# Mutations in a minibinder against acyl carrier protein

The target is bacterial acyl carrier protein.

Target sequence: MTEQEIIEKTNRVFEEAFEIEAERLVPDAHIFSDLGLDSLDIVDLIVALQKSFGVKIRNEEAVRDIRTLADIYRFIATIKQDEAAKQG

Starting binder sequence: SKKRKKRLARRRALRRIYEEAAARQGVSAGVEELSEEAAFWMMFTVLRRAFGDLDELERRVEALQ

Predicted starting complex, target first:
């Protein structure tokens, strides 16, 4: 899965599940302060991302450090890399 | 709109599920005193402990719709 595919699928979740306008989805946008999501929204976001990418997001320290949209892109990329290595 | 109503219904379901799970685990459910990041981390931890992965959480949320 390419970086561009990750960006597109992630942004679609924000647009469709949380009704966030595409022009607000810039890589430096802070999830809480810029996109206006709260902690419950982030839980639901995680669930939606798992469904969209077909991955399991477990209790990782990386989830704790996510602050921006770009952080989410990198986090998903890491998970997809790890899954590809395991499925070989 | 339908998307907004669905989002709000999902939020109510998630809050209820979290509060019940926290109570069963003996964890204080009060997140209002925490930063959004700390509140998320606590909710994520409680829900992961209760459901393993969050795919089962999705089924529970939809059951409450």

All structures and binding effects described here come from computation, not from measurement.

## Step 1: F40E

The mutation F40E, in the binder's second helix, is predicted to weaken binding. Phe40 lies against target Ser39 and a hydrophobic patch formed by Ile42, Val43, Ile46 and Val63. Glu40 leaves that patch, touching target Phe32 and forming a backbone hydrogen bond to Ser39. A carboxylate is costly to bury and probably cannot replace the ring on so nonpolar a surface. The starting sequence remains the working design.

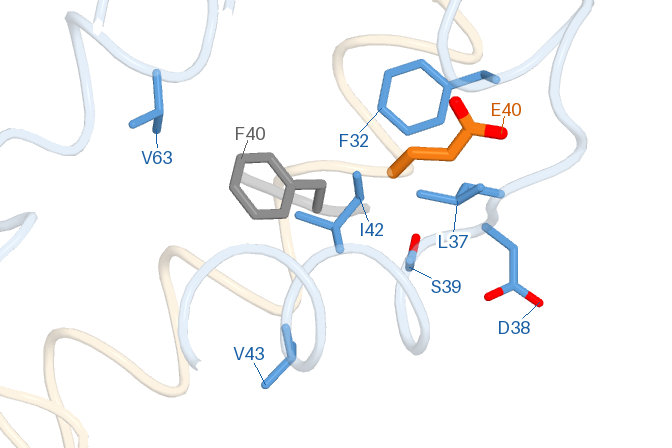
F40E near target Ser39, Ile42, Val43 and Val63, with the old side chain in gray, the new one in orange and target residues in blue. Dashes in these pictures mark polar contacts in a single prediction; the discussion ignores those that don't recur across predictions.

## Step 2: R10M

With R10M, in the first helix, predicted affinity decreases sharply. Arg10 forms a salt bridge with target Asp44, which uncharged methionine cannot do. The variant has no reliably modelled binding position, so its contacts are unknown, but the result suggests that this charge pair helps to locate the helix. Arg10 stays.

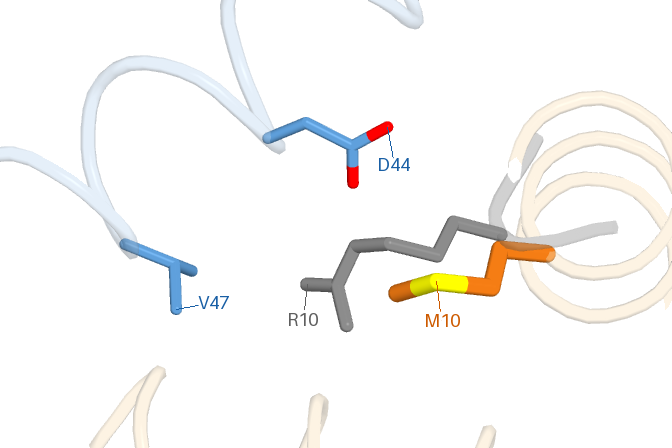
R10M beside target Asp44 and Val47.

## Step 3: R10D, F40V and R48H

Combining R10D, F40V and R48H gives a far poorer predicted binder. No dependable arrangement of the complex emerges. Asp10 would bring a negative charge toward target Asp44, Val40 offers less surface to the hydrophobic patch, and His48 replaces a second-helix arginine that hydrogen bonds to the backbone of target Arg58. Losing Arg10 could suffice, given step 2, but the effects cannot be separated. None is kept.

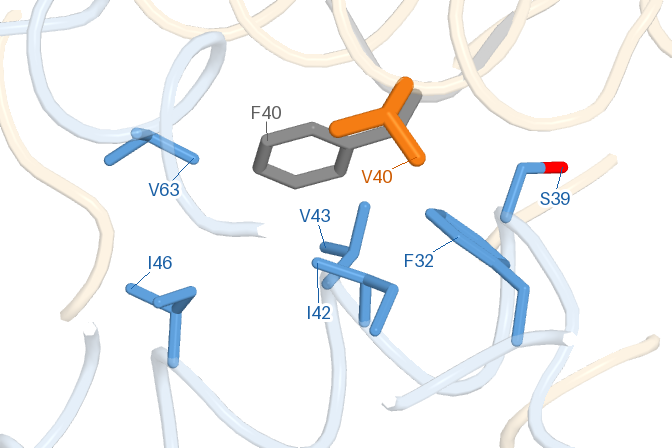
F40V among target Ile42, Val43, Ile46 and Val63.

## Step 4: L14R

L14R is predicted to be very harmful. Leu14, a helical turn beyond Arg10, rests against target Leu40 and Asp44, and with arginine here the binder cannot be placed with any certainty. Although target acids are nearby, the site may need a compact nonpolar side chain more than another long, charged one. Leu14 is retained.

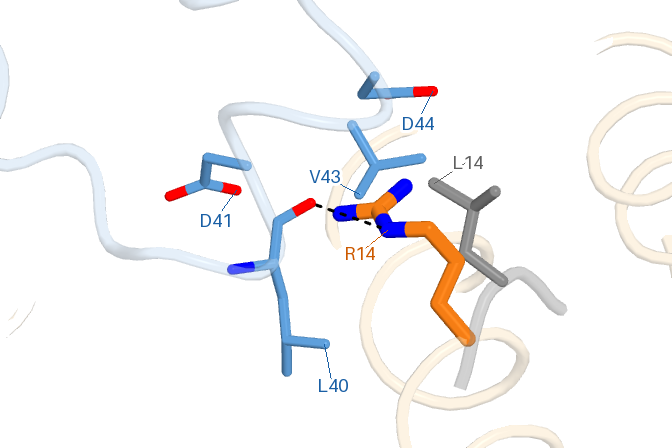
L14R near target Leu40, Asp41, Val43 and Asp44.

## Step 5: K3R

K3R, near the start of the first helix, is predicted to be harmless, with no clear gain. Lys3 touches target Glu19, whereas Arg3 only grazes Glu15, Glu16 and Glu19. Elsewhere, binder Asp53 gains a salt bridge with target Arg58. Either positive side chain seems acceptable beside these acids, and the working design is unchanged.

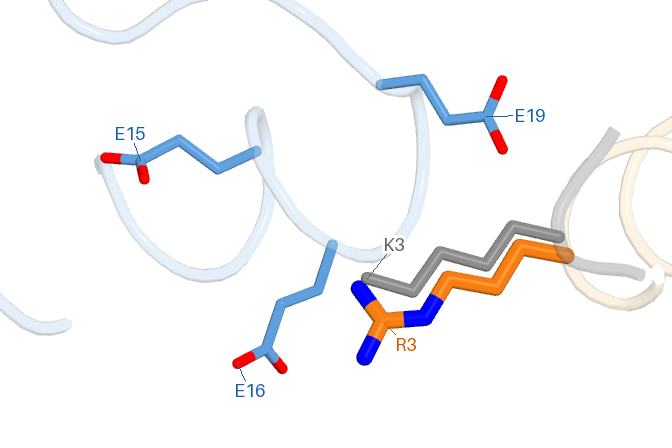
K3R beside target Glu15, Glu16 and Glu19.

## Step 6: F44N and R48D

The variant carrying F44N and R48D, both in the second helix, is predicted to bind worse. Phe44 covers target Ile46 and Val63, while the small, polar Asn44 only brushes Glu60. Asp48 turns a like-charge encounter with target Arg58 into a salt bridge, but sits near the negative Glu60. Binder Asp53 also loses its bridge to target Lys56. The lost hydrophobic cover may outweigh the new charge pair, though neither mutation is tested alone. Both are dropped.

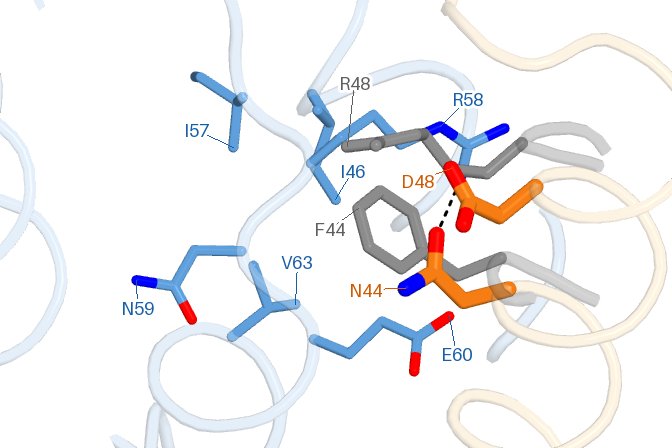
F44N and R48D near target Ile46, Arg58, Glu60 and Val63.

## Step 7: E37W and L47M

Together, E37W and L47M are predicted to weaken binding. In the second helix, Trp37 extends the contact that Glu37 makes with target Phe32 to include Ile42, Val63 and Ile66. However, Met47 does not maintain the contact of Leu47 with target Val43, and binder Phe44 loses target Val63. The added bulk may come at the expense of existing packing. The pair is not adopted.

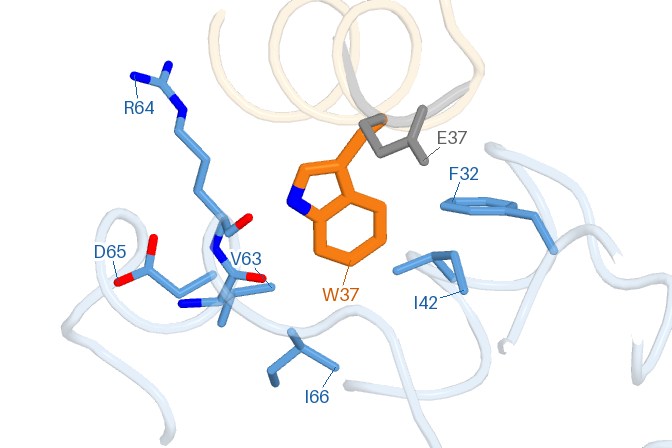
E37W near target Phe32, Ile42, Val63 and Ile66.

## Step 8: F44Y

F44Y is predicted to strengthen binding. Tyr44 keeps the ring against target Ile46 and Val63 and adds a hydroxyl, which may suit the border between this patch and the polar loop from Arg58 to Glu60. Elsewhere, binder Lys3 gains target Glu16, while binder Leu47 loses target Val43 and Arg48 loses its hydrogen bond to the target's Arg58 backbone. These shifts alone do not explain the gain. The variant becomes the working design.

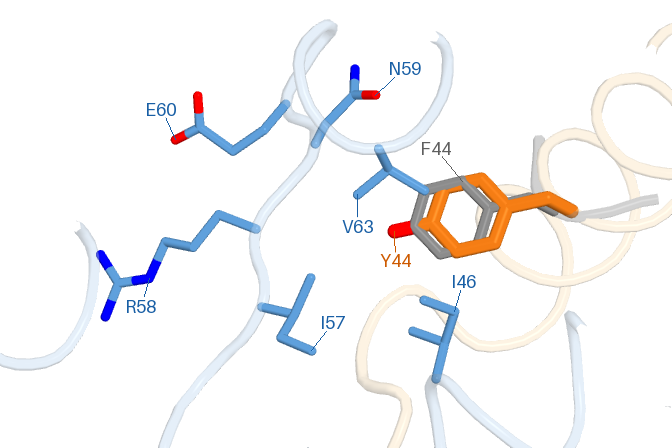
F44Y near target Ile46, Arg58, Glu60 and Val63.

## Step 9: K3R with Tyr44 in place

When K3R is made in the new working design, predicted affinity is essentially unchanged. Arg3 touches target Glu16 and Glu19 just as Lys3 does, and binder Arg48 picks up a contact with target Glu60. The two basic residues again appear interchangeable, and Lys3 stays.

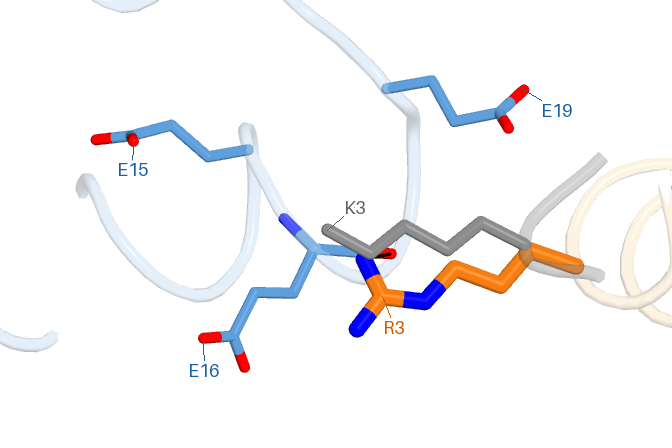
K3R with target Glu15, Glu16 and Glu19.

## Step 10: K3R and R48L

Pairing K3R with R48L yields a better predicted binder. Arg3 keeps target Glu16 but not Glu19. Leu48 gives up the hydrogen bond from Arg48 to the backbone of target Ile57 and finds no consistent partner, while Leu54, in the binder's third helix, gains target Gln50. Since K3R alone makes no clear difference, R48L is the likelier contributor, perhaps by removing a positive charge near target Arg58. Both mutations enter the working design.

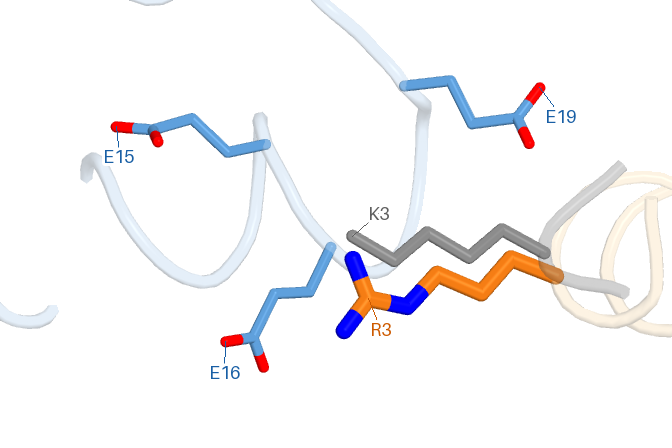
K3R alongside target Glu15, Glu16 and Glu19.

## Step 11: Y44I

Y44I is predicted to be harmful. Ile44 still touches target Val63 but no longer reaches Ile46, and binder Phe40 loses its backbone hydrogen bond to target Ser39. Nonpolar character alone seems insufficient here, and an aromatic ring is probably better shaped to span Ile46 and Val63. Tyr44 is retained.

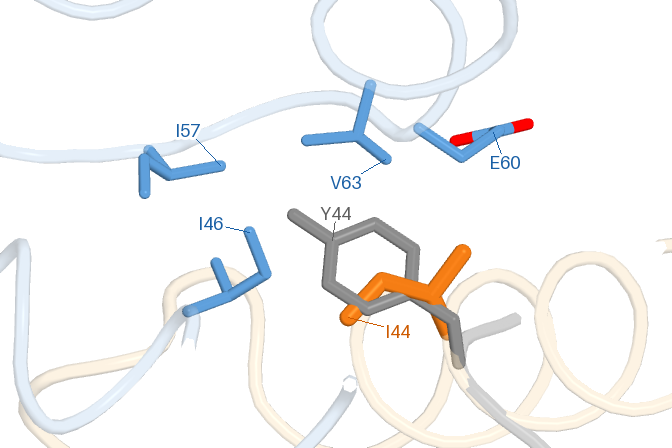
Y44I near target Ile46 and Val63.

## Step 12: R11K and R15Y

With R11K and R15Y in the first helix, the design is predicted to bind much worse. Lys11 preserves the salt bridges of Arg11 with target Asp38 and Asp41, and Tyr15 touches target Leu40 as Arg15 does. Further away, binder Glu36 and Phe40 lose backbone hydrogen bonds to target Ser39, and Arg3 loses target Glu16. The local contacts do not account for so large a drop, nor show which mutation causes it. Both arginines stay.

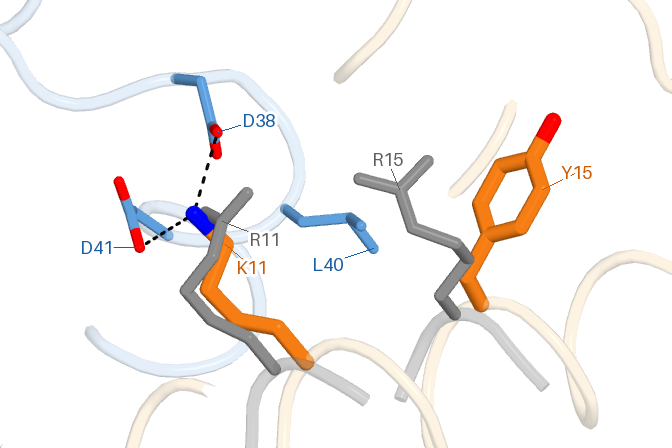
R11K and R15Y near target Asp38, Leu40 and Asp41.

## Step 13: E36P, A50Q and V61I

The set E36P, A50Q and V61I leaves predicted binding about the same. Pro36, at the start of the second helix, keeps the contact with target Phe32 and a backbone hydrogen bond to Ser39. It lacks the other hydrogen bonds of Glu36 to that serine and its contact with target Asp38. Gln50, like Ala50, has no lasting target contact, and Ile61, in the third helix, only skims target Asp44. The glutamate's extra bonds appear dispensable in this combination, but the set is not carried forward.

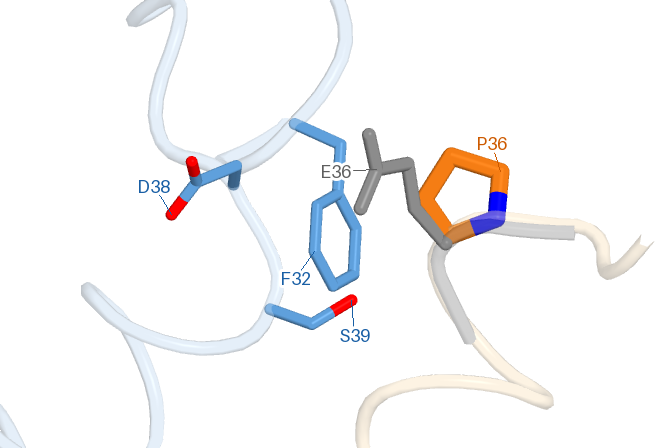
E36P beside target Phe32, Asp38 and Ser39.

## Step 14: I17L, G30S and E36P

When I17L, G30S and E36P are made together, predicted affinity increases. Pro36 makes the same contacts as in step 13. Position 17, in the first helix, and position 30, in the following loop, have no persistent target contact before or after. Binder Leu54 gains target Ile46, while Arg11 loses target Leu40. Proline often suits the start of a helix, and here it removes an acid near target Asp38. The other mutations might act through the binder's fold, but none can be credited individually. All three join the working design.

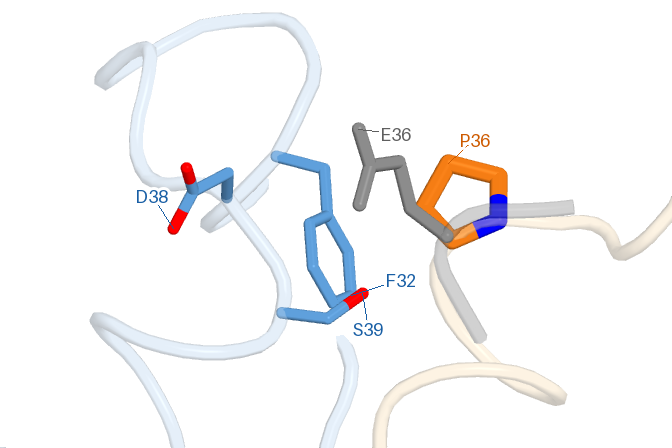
E36P with target Phe32, Asp38 and Ser39.

## Step 15: E37A and A39S

E37A and A39S, both in the second helix, are predicted to be neutral as a pair. Ala37 retains only a faint version of the contacts of Glu37 with target Phe32 and Arg67, while the binder's new Ser39 hydrogen bonds to target Ser39, which alanine scarcely reaches. The loss and gain may cancel, or both may be minor. The working design stands.

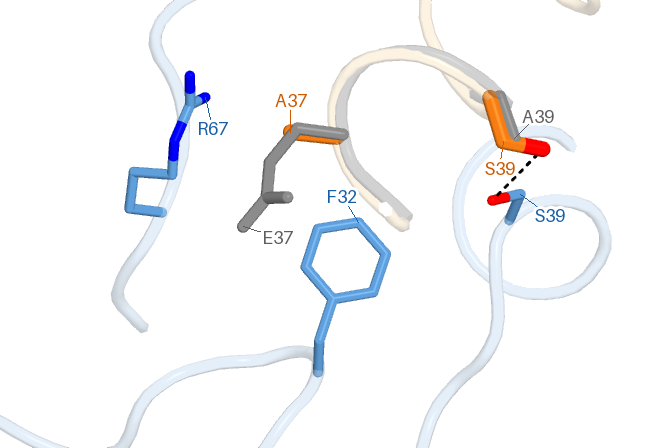
E37A and A39S near target Phe32, Ser39 and Arg67.

## Step 16: E37Q, W41Q and L47W

The second-helix mutations E37Q, W41Q and L47W are predicted to weaken binding greatly. Gln37 and Gln41 add hydrogen bonds to the backbone of target Ile66 and Arg64, respectively, and Trp47 lies against target Leu40 and Val43, where Leu47 makes only a glancing contact with Val43. However, the binder shifts on the target: its Ser1, Arg3 and Arg7 lose target Glu19, Glu16 and Phe18, respectively. The new contacts apparently do not compensate for this displacement, which the bulky Trp47 might cause. The mutations are discarded.

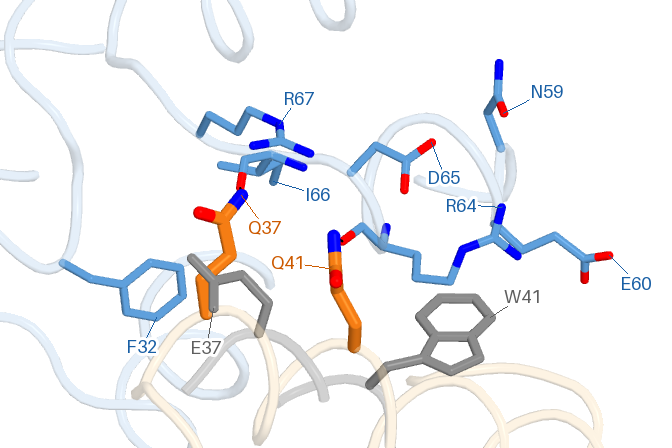
E37Q and W41Q near target Phe32, Arg64, Ile66 and Arg67.

## Step 17: F40Y and Y44E

F40Y with Y44E makes a much poorer predicted binder. Tyr40 covers the same patch as Phe40 but loses the backbone hydrogen bond to target Ser39. Tyr44, which in the working design touches target Ile46 and Val63 and hydrogen bonds to the Arg58 backbone, gives way to a glutamate with no stable contact. Losing that ring is a plausible cause, in line with step 11, although the hydroxyl of Tyr40 may also cost something. Neither is kept.

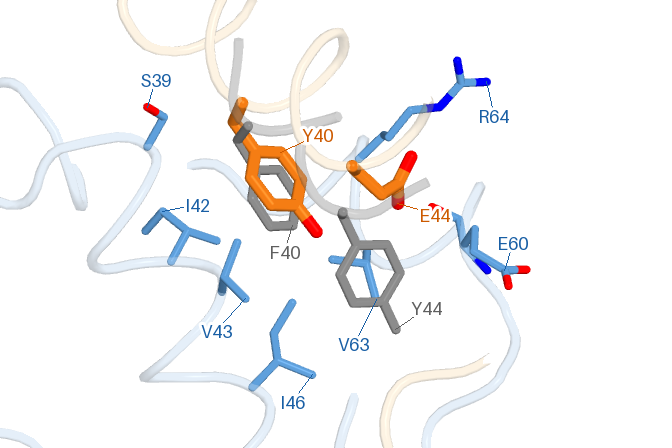
F40Y and Y44E near target Ser39, Ile46, Glu60 and Val63.

## Step 18: R10L, R11S and L47R

With R10L, R11S and L47R, predicted affinity decreases steeply. The modelled complex is too uncertain to assign contacts. Leu10 and Ser11 cannot form the salt bridges that the arginines make with target Asp38, Asp41 and Asp44, and Arg47 would put a charge near target Val43. The result fits the sensitivity of position 10 in step 2, and the working design is left as it is.

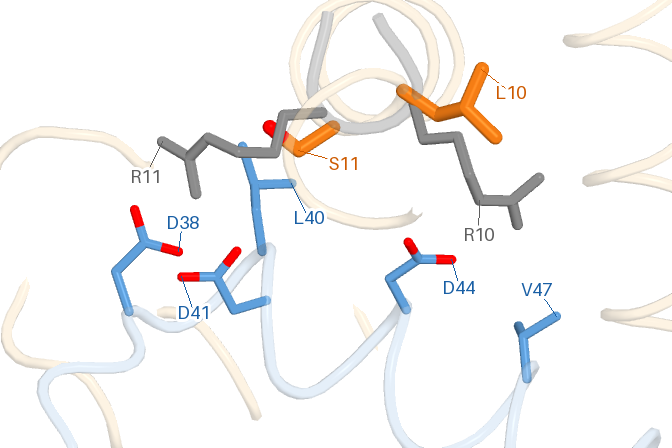
R10L and R11S near target Asp38, Asp41 and Asp44, with the variant superimposed on the working design's pose.

## The final design

The best design is the one from step 14, carrying K3R, I17L, G30S, E36P, F44Y and R48L. It is predicted to bind far better than the starting design, and its interface is modelled with confidence.

Final binder sequence: SKRRKKRLARRRALRRLYEEAAARQGVSASVEELSPEAAFWMMYTVLLRAFGDLDELERRVEALQ

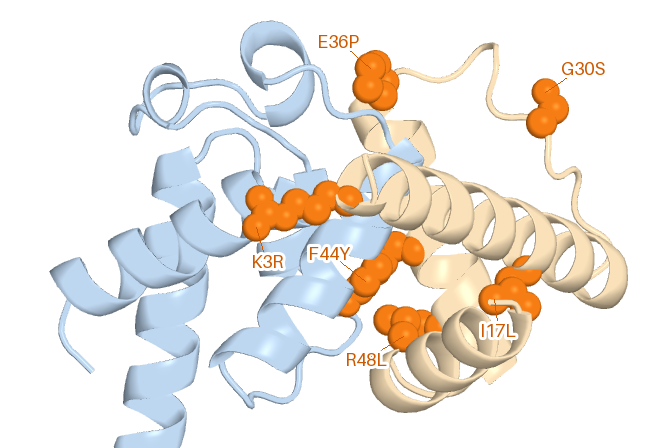
The final complex, with the target in pale blue, the binder in pale orange and side chains that differ from the start as orange spheres.

## What the predictions favor

On the first helix, the predictions favor arginines at binder positions 7, 10 and 11, facing target Asp38, Asp41 and Asp44. The evidence is strongest for Arg10, since every variant lacking it has much lower predicted affinity. Position 14 prefers leucine to arginine, whereas position 3 accepts either lysine or arginine.

On the second helix, they favor aromatic rings over target Ile42, Val43, Ile46 and Val63: phenylalanine at binder position 40 and tyrosine at 44, where the hydroxyl can approach the neighboring loop. Uncharged Leu48 and Pro36 are favored in the combinations tested. Beyond this helix, binder Asp53 and Asp55 pair with target Lys56 and Leu54 rests against target Ile46, though these positions are not varied.

The predictions argue against removing the first helix's arginines from the target's aspartates, placing acidic or smaller side chains at positions 40 and 44, and adding bulk that may disturb existing packing. An extra hydrogen bond or salt bridge is no guarantee of better predicted binding when established contacts are lost.